# Side-chain replacements in a minibinder against D-(-)-3-hydroxybutyrate oligomer hydrolase

The target is D-(-)-3-hydroxybutyrate oligomer hydrolase from Acetatifactor.

Target sequence, possibly a single domain: MNGRIKRRVRRFICTALAAMFLVSAPCTQALAAEADTGYEEVQVLEASVYALPVDENTPSLQTVFGNCFISISGSDSGMLVEIQTESFGVSSVIGVKDIKIQKKVWYGWQTVATSSGGEVSGVSRMGCSILYEGAEKGETYKITCVHYANVNEYKEGTGDTGAFVYNY

Starting binder sequence: MPEILKRFESGDEPLKVDYDEEHKAYKFYRNDDDGSETLLEILQKNNLDYYAIKTMIQLLEEYEDDFEDEEEYEEYLEKLEEAL

Modelled complex:
Amino acid sequence: MNGRIKRRVRRFICTALAAMFLVSAPCTQALAAEADTGYEEVQVLEASVYALPVDENTPSLQTVFGNCFISISGSDSGMLVEIQTESFGVSSVIGVKDIKIQKKVWYGWQTVATSSGGEVSGVSRMGCSILYEGAEKGETYKITCVHYANVNEYKEGTGDTGAFVYNY
Amino acid sequence: MPEILKRFESGDEPLKVDYDEEHKAYKFYRNDDDGSETLLEILQKNNLDYYAIKTMIQLLEEYEDDFEDEEEYEEYLEKLEEAL
Repeated sequence: MNGRIKRRVRRFICTALAAMFLVSAPCTQALAAEADTGYEEVQVLEASVYALPVDENTPSLQTVFGNCFISISGSDSGMLVEIQTESFGVSSVIGVKDIKIQKKVWYGWQTVATSSGGEVSGVSRMGCSILYEGAEKGETYKITCVHYANVNEYKEGTGDTGAFVYNY
Repeated sequence: MPEILKRFESGDEPLKVDYDEEHKAYKFYRNDDDGSETLLEILQKNNLDYYAIKTMIQLLEEYEDDFEDEEEYEEYLEKLEEAL
């Protein structure tokens, strides 16, 4: 059974996402003419960014970060990547940046997509969603990003899926 | 790994959890009918055992229909919630 029976349409339980897709002006990338050629050019992906409700957690004095994750879903339109950054305490800014999707190729890792992500102010939990339409079932990918938050001072933390096979 | 999660480490259930030593991260998979594994989510930062339990609860709820034994499924949920 594939993803049709399982409803992994999105990881974030947020009904406000419909409004965000209306502002998805195409990336003003100079490489628009190259989008049709596929994997020779890096695609720059627009991110949907939103505040999330406070969740139950167990605070730690050893770090500002709470639950930070990368979630991967499939759709008929491609690979949906959803990234959460959470902090212990309200952050003046909290976000995700430097998102990179890499495909395993014969010479190593080829960057196939990037996103600048985004940030939210005055919350302790945020989500970021990107859709990579070039994803190919059976290929091996990895995704990296940088989580950041400013509760009392600015902190960064790297997210890295490691290699995985896209089986959606 | 918390003892309650070890049931899902072997791949005998519709869901699997694994701890990746290289990336110091919990990885969560769906076990597909063809024997392959599909990566769903990776946790990497703080208090990983607590968040791994929370993630497994969310995934159990998302994939409830894949579990054949309803009483066993509800027991998994109850024990995970007690472990938080």

All structures and outcomes described here are computed, and none is measured.

## Candidate 1

Binder Glu62 is changed to Val and Asp66 to Asn, both in the second helix. Glu62 forms a salt bridge with target Arg8, while Asp66 has no lasting contact. The calculation strongly disfavors the pair. No reliable pose emerges, possibly because valine cannot pair with arginine, and the starting design remains the running best.

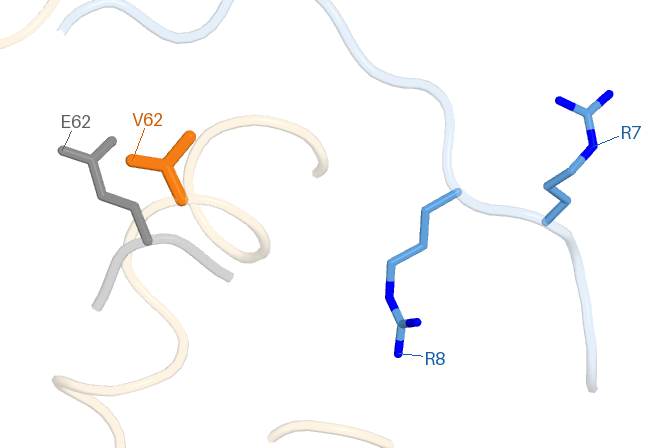
Glu62 to Val, with the old side chain gray, the new one orange, and target Arg7 and Arg8 blue. Throughout, dashed lines are the polar contacts of just the one model drawn; the description keeps to bonds found in a majority of the models.

## Candidate 2

The binder replacements are Tyr51 to Phe and Leu59 to Ala. From the second helix, Tyr51 rests against target loop residues Asn57, Gly66 and Asn67, and Leu59 grazes target Arg8. Computed binding goes down sharply, leaving the pose uncertain. The tyrosine hydroxyl may suit these polar loops, or the leucine may support the helix.

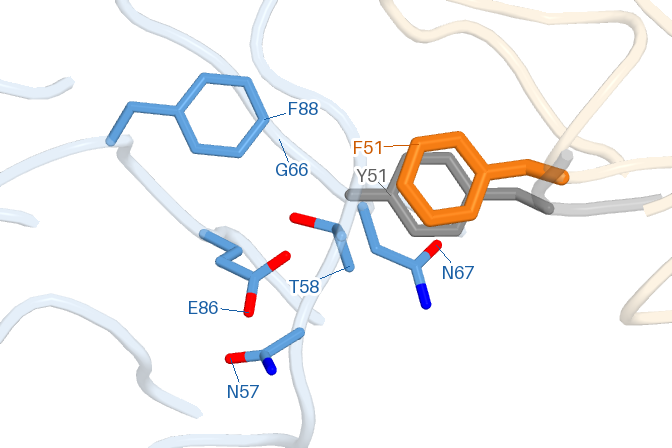
Tyr51 to Phe, with target Asn57, Gly66 and Asn67.

## Candidate 3

Binder His23, a loop residue lying against target Asp160 and Gly162, is changed to Asn, and Ser36, which brushes target Asn167, to Gly. The result is a poorer predicted binder. Asn23 only skims the histidine's partners, Gly36 makes no lasting contact, and binder Ile42 loses its packing against target Ile70. The smaller amide probably covers the surface less well than the ring.

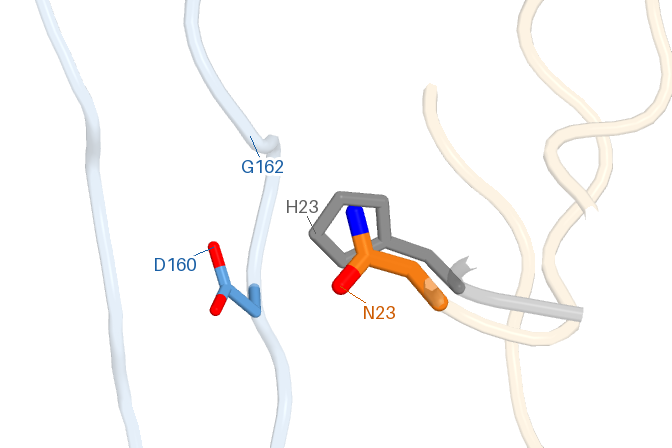
His23 to Asn, beside target Asp160 and Gly162.

## Candidate 4

This candidate combines Leu39 to Tyr with Lys54 to Glu. Binder Leu39, in the third strand, contacts target Phe164, while Lys54 pairs with target Asp55 and hydrogen-bonds to the Glu56 backbone. The combination is predicted to be highly deleterious. No dependable pose is found, but repulsion from Asp55 and crowding near Phe164 are both plausible.

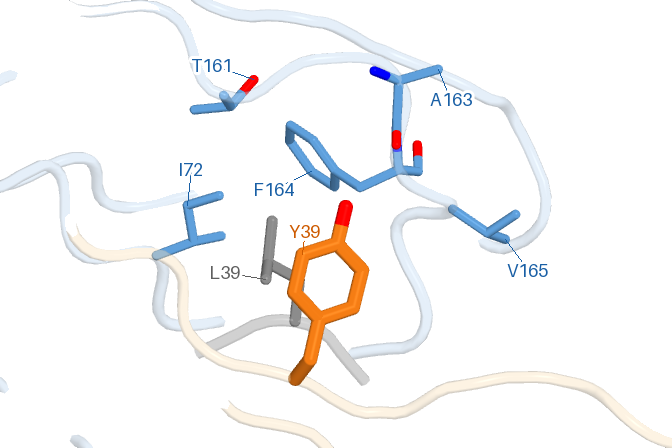
Leu39 to Tyr, overlaid on the earlier pose, with target Ile72 and Phe164.

## Candidate 5

Binder Leu40 is changed to Lys and Tyr51 to Arg. Leu40 touches target Arg8 and pairs backbone to backbone with Ile72, and Tyr51 covers the target loops around Gly66. This is a far poorer predicted binder, without a settled pose. Added positive charge near Arg8 could be responsible, as could loss of the aromatic ring.

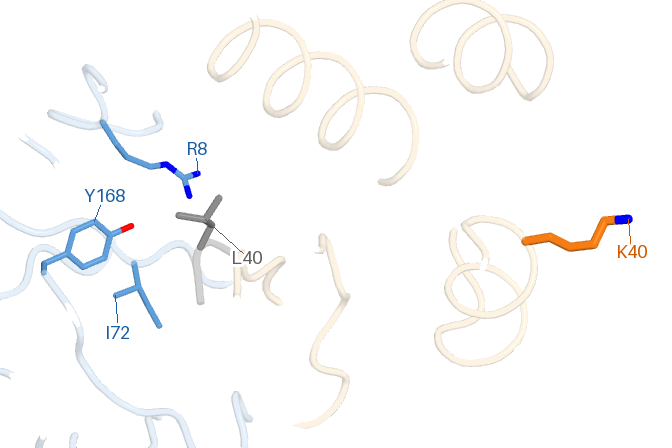
Leu40 to Lys, overlaid on the earlier pose, with target Arg8, Ile72 and Tyr168.

## Candidate 6

Here Lys27 to Leu accompanies Glu37 to Lys. Binder Lys27 hydrogen-bonds to the backbone of target Thr161, and the Glu37 backbone bonds to target Asn167. Computed binding drops steeply, and the binder cannot be placed with confidence. A leucine side chain cannot donate the bond to Thr161, which may contribute alongside the charge reversal.

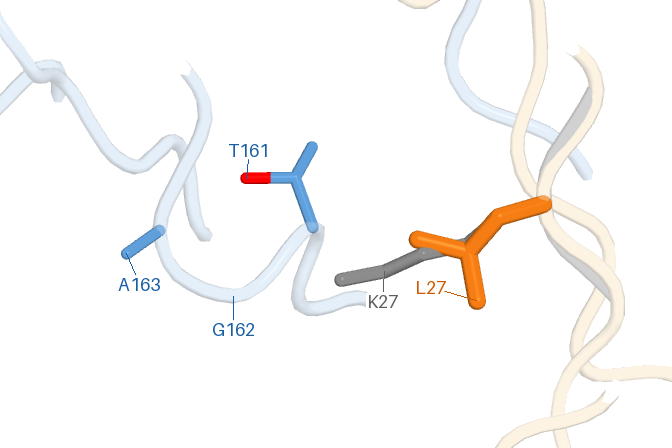
Lys27 to Leu, overlaid on the earlier pose, with target Thr161, Gly162 and Ala163.

## Candidate 7

Binder Tyr51, next to target Asn57, Gly66 and Asn67, is changed to Thr, and Glu62, the partner of target Arg8, to Met. The candidate is heavily disfavored by the calculation. Its pose is unresolved, perhaps because removing both the ring and the charge loosens the helix at separate points.

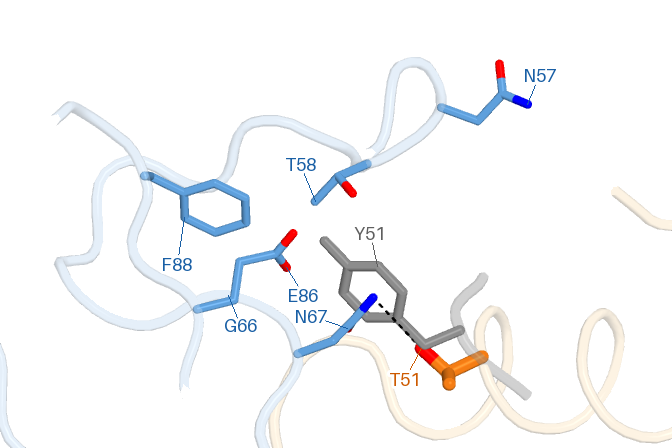
Tyr51 to Thr, with target Asn57, Gly66 and Asn67.

## Candidate 8

The replacements are Leu40 to Ile and Lys45 to Gly. Binder Leu40 contacts target Arg8 and Ile72, while Lys45 reaches from a loop to target Phe65, Cys68, Gly157 and Thr158. Computed binding goes up, and both replacements enter the running best.

Ile40 keeps the backbone pairing with Ile72, and its backbone bonds to target Ser71 in place of Arg8. Gly45 gives up the lysine's contacts. Elsewhere, binder Arg30 gains contact with target Tyr168, and binder Asp33 forms a salt bridge with target Arg4. Beta-branched isoleucine may steady the strand, or glycine may relax the loop, but their effects cannot be separated.

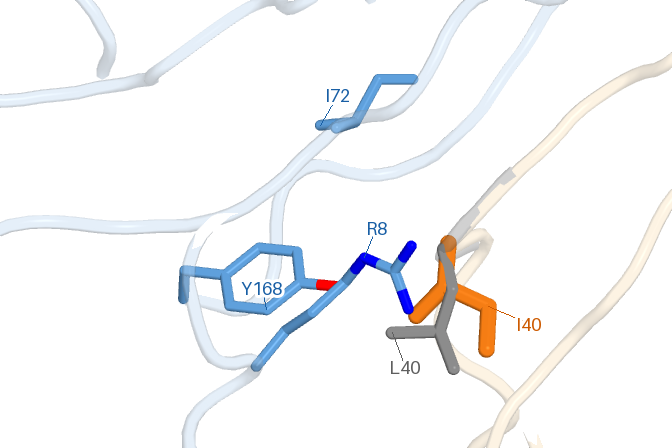
Leu40 to Ile, with target Arg8, Ile72 and Tyr168.

## Candidate 9

Binder Arg30, which touches target Lys6 and Tyr168, is changed to Glu, and Gln44, which touches target Cys68, Gly159 and Asp160, to Gly. The pair is predicted to be strongly deleterious. Glu30 has no lasting contact, and Gly44 retains only the backbone bond to Cys68. Strand pairing seems to need support from side chains.

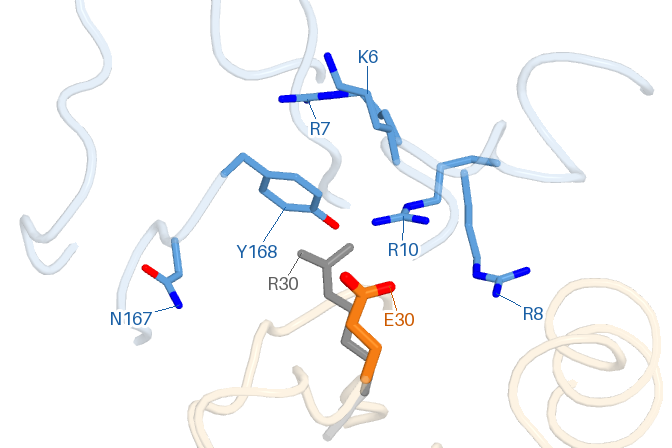
Arg30 to Glu, with target Lys6, Arg8 and Tyr168.

## Candidate 10

Binder Ile40 reverts to Leu, and Gln58 is changed to Glu. Ile40 bonds through its backbone to target Ser71 and Ile72, and Gln58 hydrogen-bonds to target Arg11. The calculation disfavors this candidate relative to the running best. The binder adopts a different pose, with Leu40 only grazing target residues 72 to 74 and Glu58 against target Arg7 and Arg8. Weakened strand pairing is a likely cost, though either replacement could drive the move.

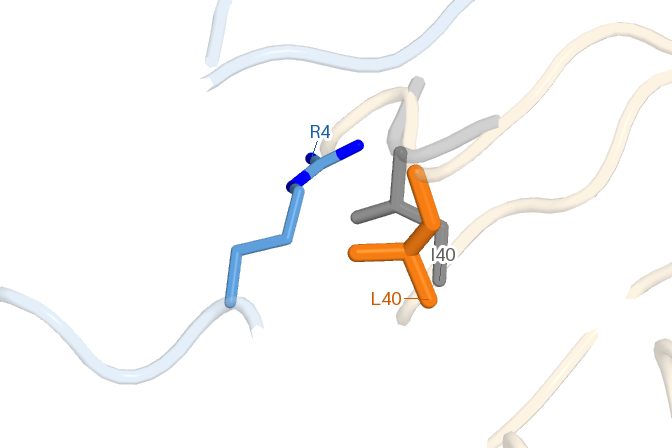
Ile40 to Leu, with the old binder overlaid on the new pose and target Arg4 drawn.

## Candidate 11

Glu37 to Leu is combined with Ile40 to Leu. In the running best, binder Glu37 brushes target Asn167, and Ile40 bonds to target Ser71 and Ile72. Computed binding goes down. In a shifted pose, the Leu37 backbone bonds to Asn167, but Leu40 loses its strand bonds and binder Lys27 releases target Thr161. The recurring loss at position 40 suggests that isoleucine holds the strand in place better.

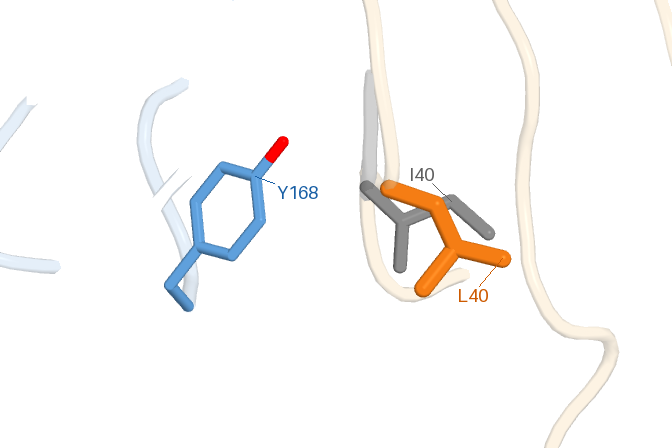
Ile40 to Leu, with the old binder overlaid on the new pose and target Tyr168 drawn.

## Candidate 12

Binder Lys27, bonded to target Thr161, is changed to Ile, and Lys54, which engages target Asp55 and Glu56, to Phe. A much poorer predicted binder results, with no trustworthy pose. Neither hydrophobic side chain can reproduce the polar bonds of a lysine, which probably accounts for the loss.

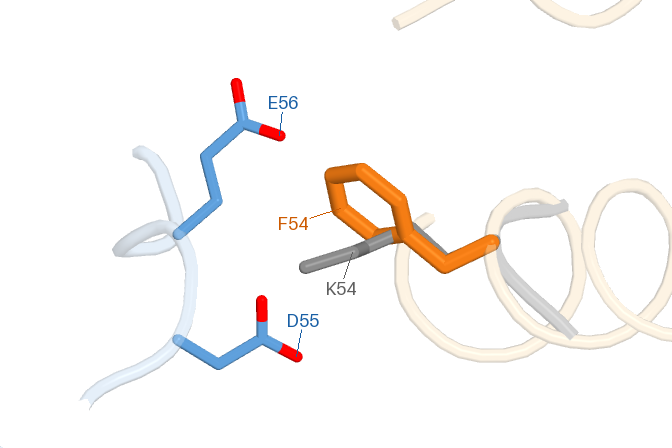
Lys54 to Phe, overlaid on the earlier pose, with target Asp55 and Glu56.

## Candidate 13

The replacements are Glu41 to Ala and Asp65 to Ala. Binder Glu41 forms salt bridges with target Arg8 and Arg11 and lies across Phe69 and Ser71, whereas binder Asp65 has no regular partner. Computed binding falls markedly. The pose shifts, Ala41 merely skims target Ile70, and binder Asp33 loses target Arg4. Alanine is probably too short to cover the target strand.

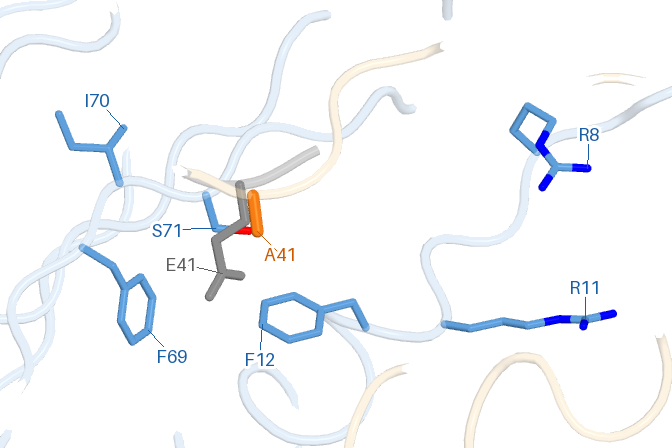
Glu41 to Ala, with target Arg8, Arg11, Phe69 and Ser71.

## Candidate 14

Binder Asp32, which lacks a lasting contact, is changed to Asn, and Glu41, which meets target Arg8, Arg11, Phe69 and Ser71, to Lys. The pair is predicted to be beneficial and is carried into the running best.

Lys41 forfeits the salt bridges but still lies against Phe69 and Ser71. Asn32 lightly touches target Asn167, to which binder Glu37 and Thr38 gain hydrogen bonds. Length therefore appears to matter more than negative charge at position 41, although the gain cannot be assigned to either replacement alone.

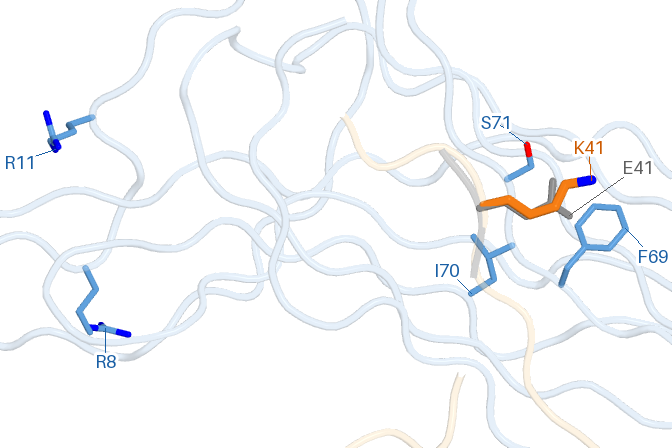
Glu41 to Lys, with target Arg8, Arg11, Phe69 and Ser71.

## Candidate 15

Binder Ile40, bonded to target Ser71 and Ile72, is changed to Leu, and Lys41, lying on target Phe69 and Ser71, to Ser. The calculation disfavors them by a wide margin. The pose shifts, and Leu40 keeps only its bond to Ile72. Ser41 hydrogen-bonds to target Ile70 and Ser71 but no longer reaches Phe69. The new bonds apparently do not offset the lost packing, though the leucine may share responsibility.

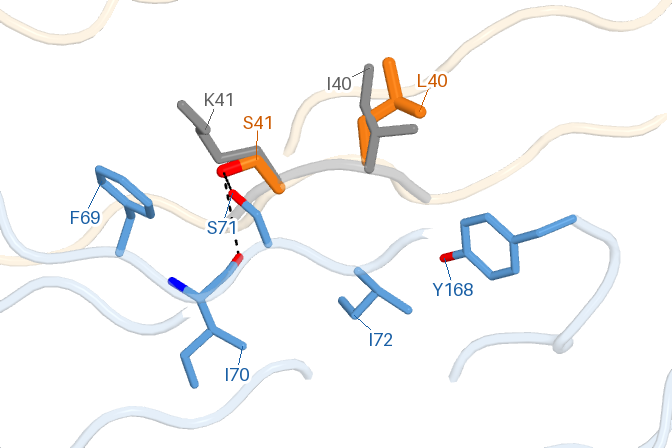
Ile40 to Leu and Lys41 to Ser, with target Phe69, Ile70, Ser71 and Ile72.

## Candidate 16

Binder Ser36, at the fringe of target Asn167, and Tyr51, against target Gly66 and Asn67, are each changed to Glu. This is a poorer predicted binder than the running best. In the shifted pose, Glu36 has no lasting contact, and Glu51 touches target Phe69 while sitting close to Asp55. Repulsion between these acids may add to the cost of losing tyrosine.

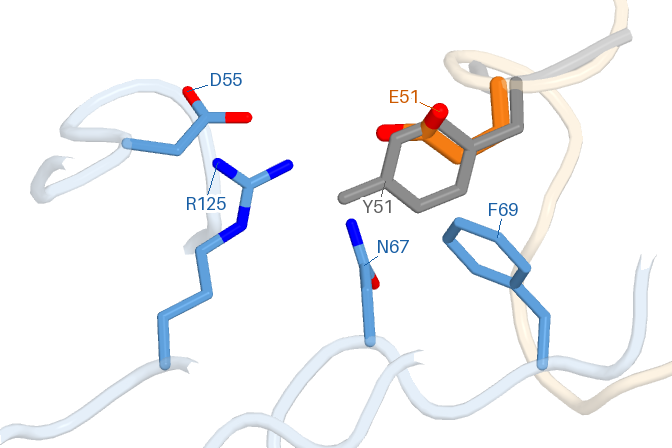
Tyr51 to Glu, with the old binder overlaid on the new pose, beside target Asp55, Asn67 and Phe69.

## Final design and interface preferences

Candidate 14 is the overall best and a far better predicted binder than the start. It carries Asp32 to Asn, Leu40 to Ile, Glu41 to Lys and Lys45 to Gly.

Final binder sequence: MPEILKRFESGDEPLKVDYDEEHKAYKFYRNNDDGSETLIKILQGNNLDYYAIKTMIQLLEEYEDDFEDEEEYEEYLEKLEEAL

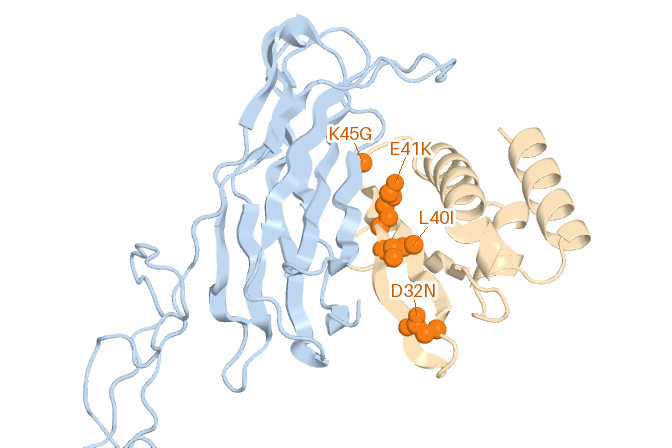
The final complex, with the target pale blue, the binder pale orange and side chains that differ from the start as orange spheres.

The predictions favor a binder strand whose positions 40, 42 and 44 pair with the backbone of target Ile72, Ile70 and Cys68. Because replacements come in pairs, individual side-chain preferences are inferences. Along this strand they point to leucine at 39 against target Phe164, beta-branched isoleucine at 40, a long side chain at 41 across target Phe69 and Ser71, and glutamine at 44 against target Asp160. Glycine is accommodated at 45.

Around the strand, the predictions favor histidine at 23 near target Gly162, lysine at 27 for the backbone of target Thr161, tyrosine at 51 over target Gly66 and Asn67, and lysine at 54 opposite target Asp55. They argue against short side chains at 41, a return to leucine at 40, hydrophobic replacements at 27, 54 or 62, and acidic residues facing target Asp55.